Engineer: The target is a Leptospira protein containing a dinitrogenase iron-molybdenum cofactor biosynthesis domain: MPILVTIRPRHKINTKELQLFIKTENLTNISISKFQILFFAIDQQKQILIPEDRKTPELICSIEKKIQPNVIIKCHVGPFTYTNLWSSIQIQSISFTTEDQIRHVISEADLDDVTVWL

The starting design is a 91-residue minibinder: MSIEEIEEKYFEFLDSYMDYEDEVRKYDRELAAKGLSGFGSYEKNPKVRKAFEKLAKKAYDLIQAADKMDEKQAKLLEERKKNFIRILKKL

Here is the predicted structure of the unmutated complex.
């Protein structure tokens, strides 16, 4: 597995606010860059939620900085506020660029191999 | 104890778990760099041991708080309890 992404939502009871802590580790022997996670929040009725200050549901965590082999990068995402209570987060994609300028996209079928939820 | 206080202990536990995993990964890489993968002892590495001790204390504090929850609190925090148990099983 080329990367390991640890995702910790800060989900307080009965709050419409979403905050995430994301930790990404480069497990390869080459540098990666332009790391990106696309995700959205879902309510209990499985409906995709749009944050109050946005027109689309997609949330993006981007790390432009080069991530050297075996380096861990941490970032905080949010807060985002919704009009309705959210219940879970769904990752749409994880992508990054390797040193050879090839863009890699980790598809939905492979996300469980590279993600850890806390 | 209030739900807010229990939630804070839960998030403190999660933070300490991440810190522990960071130290374990660093130590594993140190061993691999020396050709010693699989021959180390986490108990002998001071940083890993210290991080585990903090993690164990946070887990204990959370268990004590959870044992005192009433039925209403336990229902509201059911998913957090499941996640806590899941993480403990990895230790």
């Amino acid at each position: 597995m080329p990367i390991l992404v640890t995702i910790r939502p800060r989900h307080k009871i009965n709050t419409k606010e979403l905050q995430l802590f994301i930790k990404t580790e480069n497990l390869t022997n080459i540098s990666i860059s332009k790391f990106q996670i696309l995700f959205f929040a879902i309510d209990q009725q499985k409906q995709i939620l749009i944050p109050e200050d946005r027109k689309t549901p997609e949330l993006i965590c981007s790390i432009e900085k080069k991530i050297q082999p075996n380096v861990i990068i941490k970032c905080h995402v949010g807060p985002f506020t919704y009009t309705n209570l959210w219940s879970s987060i769904q990752i749409q994609s994880i992508s990054f660029t390797t040193e050879d300028q090839i863009r890699h996209v980790i598809s939905e079928a492979d996300l469980d191999d590279v993600t850890v939820w806390l | 104890m209030s739900i807010e206080e229990i939630e804070e202990k839960y998030f403190e536990f999660l933070d300490s778990y991440m810190d522990y995993e960071d130290e374990v990964r660093k130590y594993d890489r140190e061993l691999a760099a020396k050709g010693l993968s699989g021959f180390g002892s986490y108990e002998k590495n001071p940083k890993v041991r210290k991080a585990f001790e903090k993690l164990a204390k946070k887990a204990y504090d959370l268990i004590q708080a959870a044992d005192k929850m009433d039925e209403k609190q336990a229902k509201l925090l059911e998913e957090r309890k499941k996640n806590f148990i899941r993480i403990l099983k990895k230790l």

Where do they meet?

Analyst: Binder helix 1 runs across the target's strands and a loop, meeting the basic R8, R10, K12, K23 and K74, with target E25 and N70 at one end. Helix 3 reaches target H11, I13 and W117. Every structure and binding effect discussed here is computed rather than measured.

Engineer: The first round concerns binder L14, which rests against target R8. Would L14W lose grip?

Analyst: Yes, its predicted grip loosens. No reliable pose emerges, though tryptophan may be too bulky here. The parent sequence, meaning the best design so far, stays unchanged.

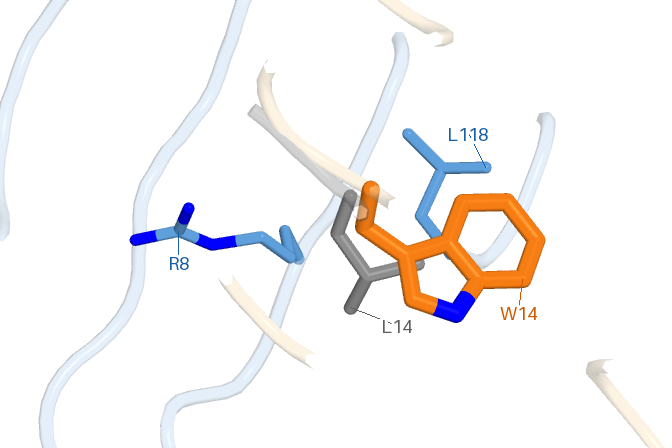
L14W laid onto the parent's pose near target R8 and L118, with the old side chain gray, the new one orange and target residues blue. Throughout, dashed lines are the polar contacts of just the one model drawn; the discussion ignores those that don't recur across predictions.

Engineer: Binder F11 lies against target R10. Does F11Y undermine what the parent sequence does well?

Analyst: No, it is predicted to build on it, and is kept. The ring still meets R10, while a new hydrogen bond to the target's H11 backbone probably explains the gain.

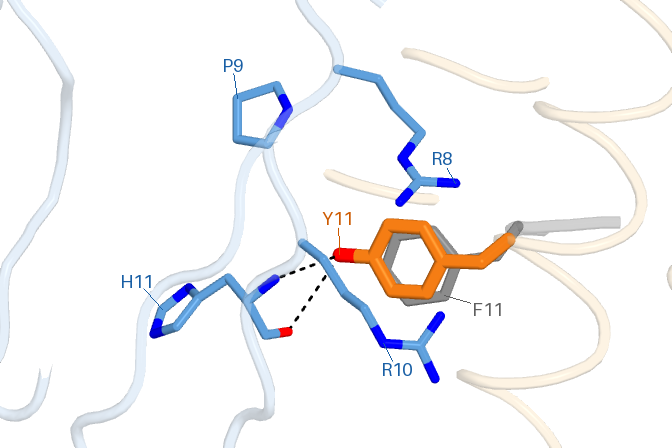
F11Y with target R8, P9, R10 and H11.

Engineer: Binder Y17 touches target L118. Characterise the outcome of Y17A.

Analyst: Greatly impaired binding is predicted, so Y17 stays. The variant cannot be placed confidently, but alanine presumably leaves that leucine without its nonpolar cover.

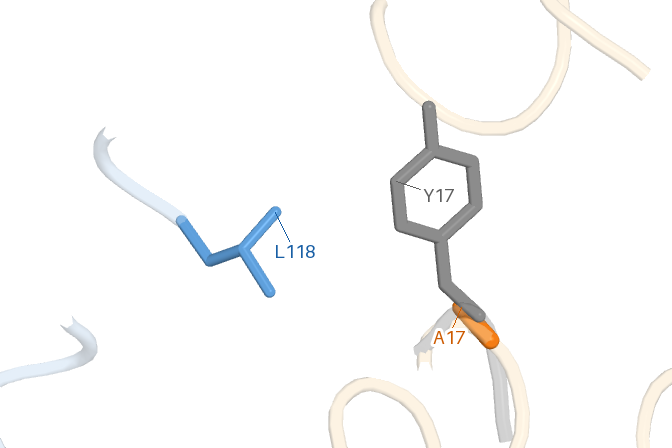
Y17A with target L118.

Engineer: Binder E7 touches target K12 and I13 and hydrogen-bonds to the latter's backbone. Binder L77, on helix 3, also meets I13. Is E7Q+L77E a worse binder?

Analyst: Yes, far worse in the prediction, and it is dropped. There is no dependable pose. A charge beside nonpolar I13 could be costly, but neither change is isolated.

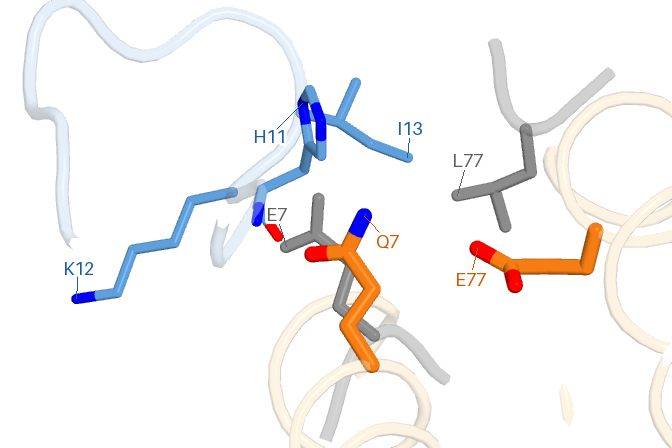
E7Q+L77E with target H11, K12 and I13.

Engineer: Binder L14 meets target R8, while binder R80 touches target I13 and hydrogen-bonds to the H11 backbone. So if I introduce L14Y+R80D, does binding go down?

Analyst: Yes, predicted binding drops sharply, and neither is kept. The pose is uncertain. Tyrosine may crowd its site, and aspartate cannot donate hydrogen bonds as arginine does.

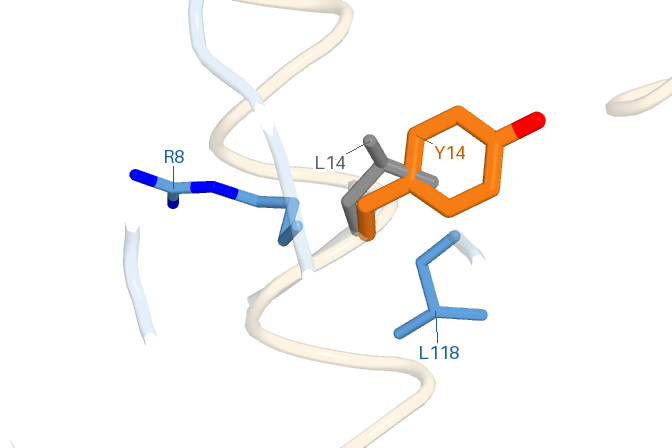
L14Y laid onto the parent's pose near target R8 and L118.

Engineer: Binder E21, on helix 1, has no lasting target contact. Would E21D loosen the grip?

Analyst: No, the modelled grip tightens, and D21 joins the parent sequence. It forms a salt bridge with target K23, suggesting that the shorter chain positions the charge better. Elsewhere, binder I87 now meets target L118.

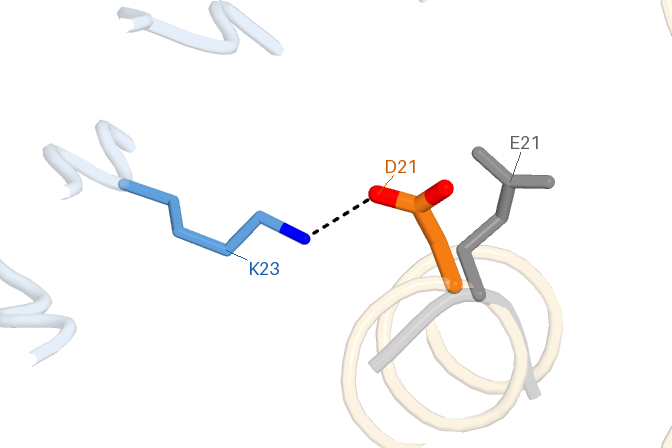
E21D with target K23.

Engineer: Does L77I undermine the parent sequence, where the leucine sits against target I13?

Analyst: Yes, predicted binding weakens, so L77 stays. Isoleucine only grazes I13. It is similarly nonpolar, but branching nearer the backbone probably gives it the less suitable shape.

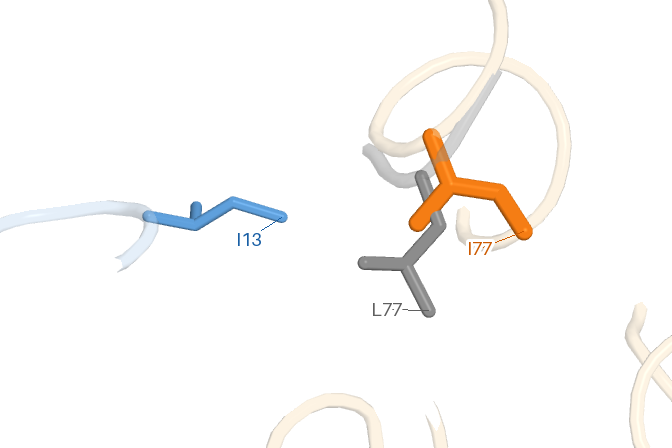
L77I with target I13.

Engineer: Binder E8 pairs with target R10. Binder R29 forms a salt bridge with target E25 and lies against N70, hydrogen-bonding to its backbone. Characterise E8D+R29Y.

Analyst: Improved binding is predicted, and both carry forward. D8 pairs with target K12, while Y29 hydrogen-bonds to E25 and rests on E25 and N70. Either the new charge pairing or the ring's fit could be responsible.

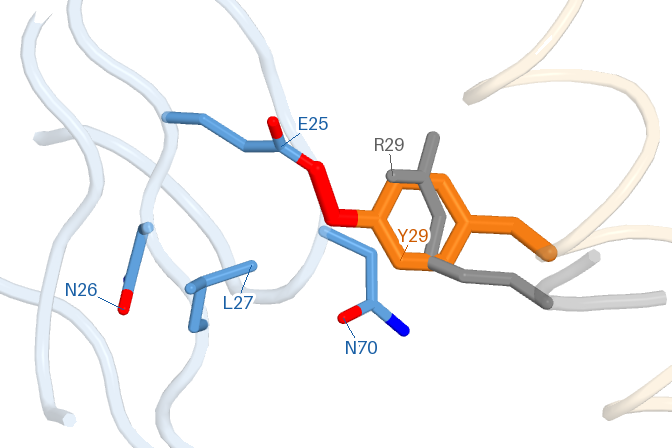
R29Y with target E25, N26, L27 and N70.

Engineer: Binder Y11 touches target R10 and H11, binder R80 contacts target H11 and I13, and both hydrogen-bond to the H11 backbone. Is Y11F+R80W a worse binder?

Analyst: Yes, it is expected to bind far worse, and is discarded. F11 touches target R10, H11 and K12, but W80 only brushes the loop, and binder E7 stops packing against I13. Losing the hydrogen bonds to H11 is a likely cause.

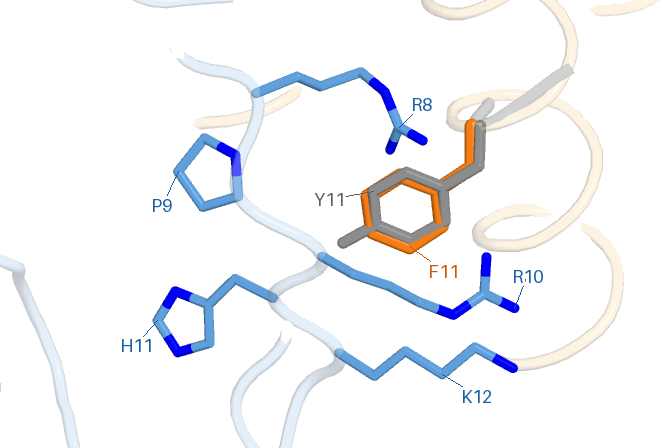
Y11F with target R8, P9, R10, H11 and K12.

Engineer: Binder Y11 holds target R10 and H11, and binder Y29 holds target E25 and N70. If I introduce Y11E+Y29P, does binding go down?

Analyst: Yes, computed binding drops, so both tyrosines remain. E11 keeps the R10 contact and H11 backbone bond, adding a salt bridge and backbone hydrogen bond with target R8. P29 has no stable contact and may distort helix 1, perhaps outweighing those additions.

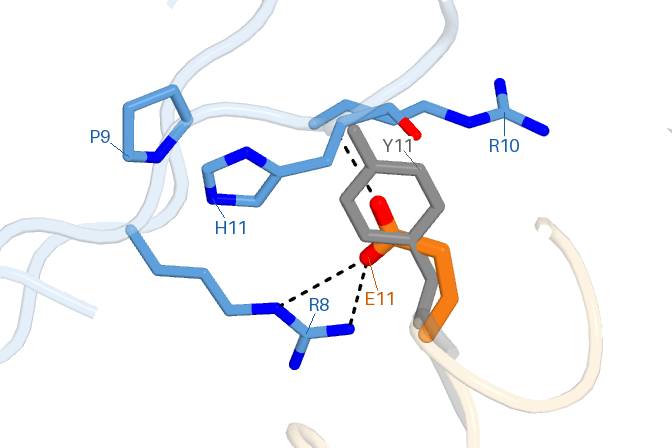
Y11E with target R8, P9, R10 and H11.

Engineer: Binder I87, on helix 3, leans on target L118. Would I87V lose grip?

Analyst: No, its predicted grip stays about the same, and the parent sequence retains I87. Valine still reaches L118, so the extra carbon seems dispensable.

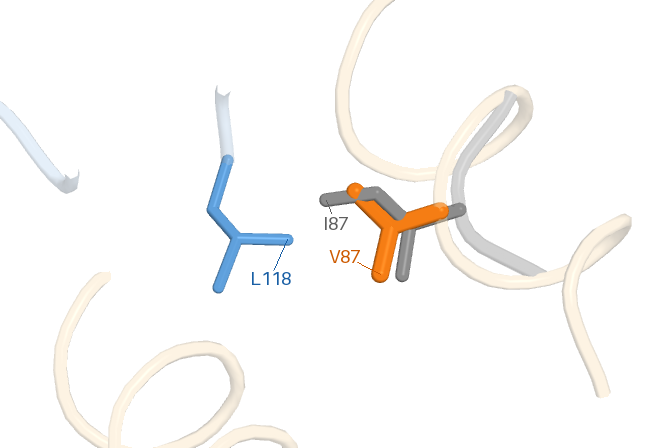
I87V with target L118.

Engineer: Binder E4, early in helix 1, makes no consistent target contact. Does E4D undermine the parent sequence?

Analyst: No, it improves predicted binding and is adopted. D4 lies against target K12 and forms a salt bridge with it. The shorter acid apparently suits that lysine's position.

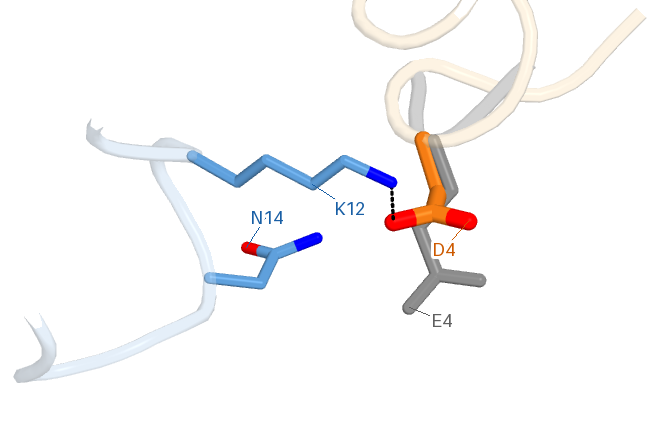
E4D with target K12 and N14.

Engineer: Binder D22 forms salt bridges with target K23 and K74, and binder Y29 contacts target E25 and N70. Characterise D22T+Y29H.

Analyst: Computed binding improves, and both are kept. T22 hydrogen-bonds to K23, H29 preserves the tyrosine's packing and E25 hydrogen bond, and binder M18 gains a backbone hydrogen bond with K23. A closer fit may offset the lost salt bridges, but neither change can take the credit alone.

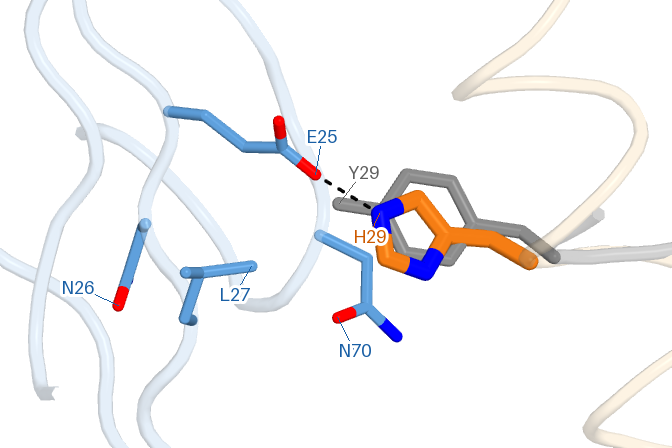
Y29H with target E25, N26, L27 and N70.

Engineer: Binder D4 pairs with target K12, and binder L77 meets target I13. Is D4N+L77I a worse binder?

Analyst: Yes, much worse by prediction, so it is set aside. Both new residues hardly reach their partners. L77I alone hurts an earlier parent sequence, and removing the charge at position 4 probably adds to the damage.

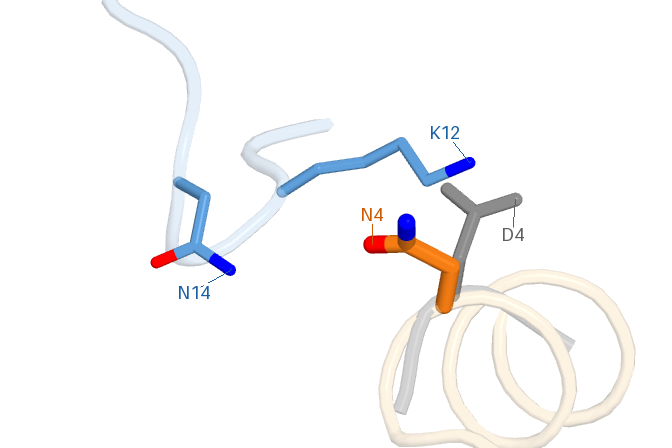
D4N with target K12 and N14.

Engineer: Binder D15 forms a salt bridge with target R8, while binder R80 holds target H11 and I13. If I introduce D15E+R80W, does binding go down?

Analyst: Yes, it is predicted to drop, and neither is retained. E15 touches R8 without the bridge, and W80 has no settled contact. Binder M18 gains target T6, while binder D4 stops packing against target K12. Losing the arginine's hold on the loop is a plausible cause.

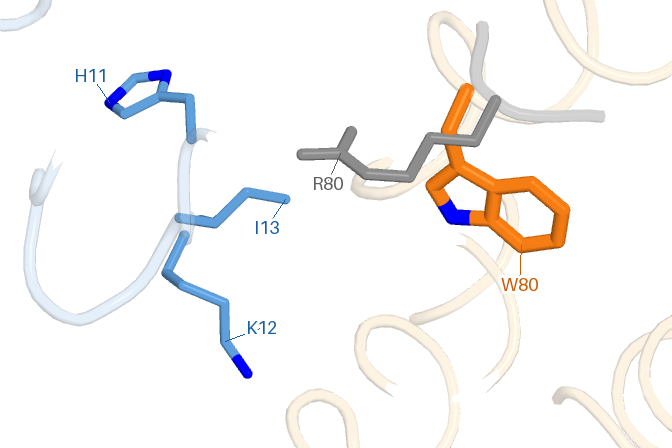
R80W with target H11, K12 and I13.

Engineer: Would D15E alone, replacing that partner of target R8, lose grip?

Analyst: No, the modelled grip is about the same, and D15 stays. The shifts at binder positions 4, 15 and 18 recur, binder Y11 gains target K12, and binder L77 loses target I13. These contacts don't readily explain the tie, but it points to R80W as the previous round's problem.

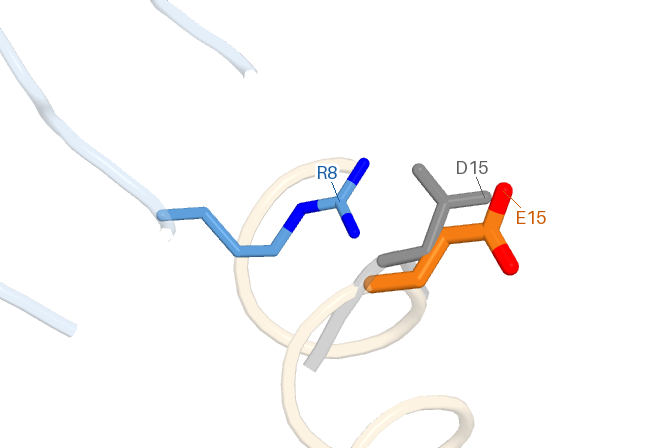
D15E with target R8.

Engineer: Which design comes out best overall?

Analyst: The one carrying E4D+E8D+F11Y+E21D+D22T+R29H, predicted to bind far better than the start, with a confidently modelled interface: MSIDEIEDKYYEFLDSYMDYDTEVRKYDHELAAKGLSGFGSYEKNPKVRKAFEKLAKKAYDLIQAADKMDEKQAKLLEERKKNFIRILKKL

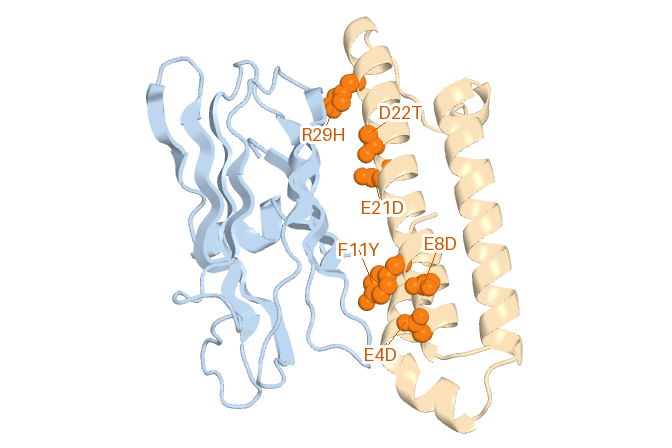
The final complex, with the target pale blue, the binder pale orange and side chains that differ from the start as orange spheres.

Engineer: What does this target want from a binder?

Analyst: The predictions favor short acids along helix 1 facing the target's basic residues: binder D4 at target K12, D8 at R10 and K12, and D21 at K23. Binder D15 and D19 pair with target R8 and K74, respectively. Not every salt bridge is essential, since position 15 tolerates glutamate, and threonine at 22 does well alongside histidine at 29, whose polar ring meets target E25 and N70.

They also favor hydrogen bonds from binder E7, Y11 and R80 to the backbone of the target's H11 to I13 loop. For packing, they favor binder L14 against target R8, L77 against I13, and Y17 against L118, supported by isoleucine or valine at 87.

They argue against large rings at binder position 14, alanine at 17, isoleucine at 77 and tryptophan at 80. Acids at 77 or 80, neutral amides at 4 or 7, and proline at 29 also look risky, though that evidence comes only from paired changes.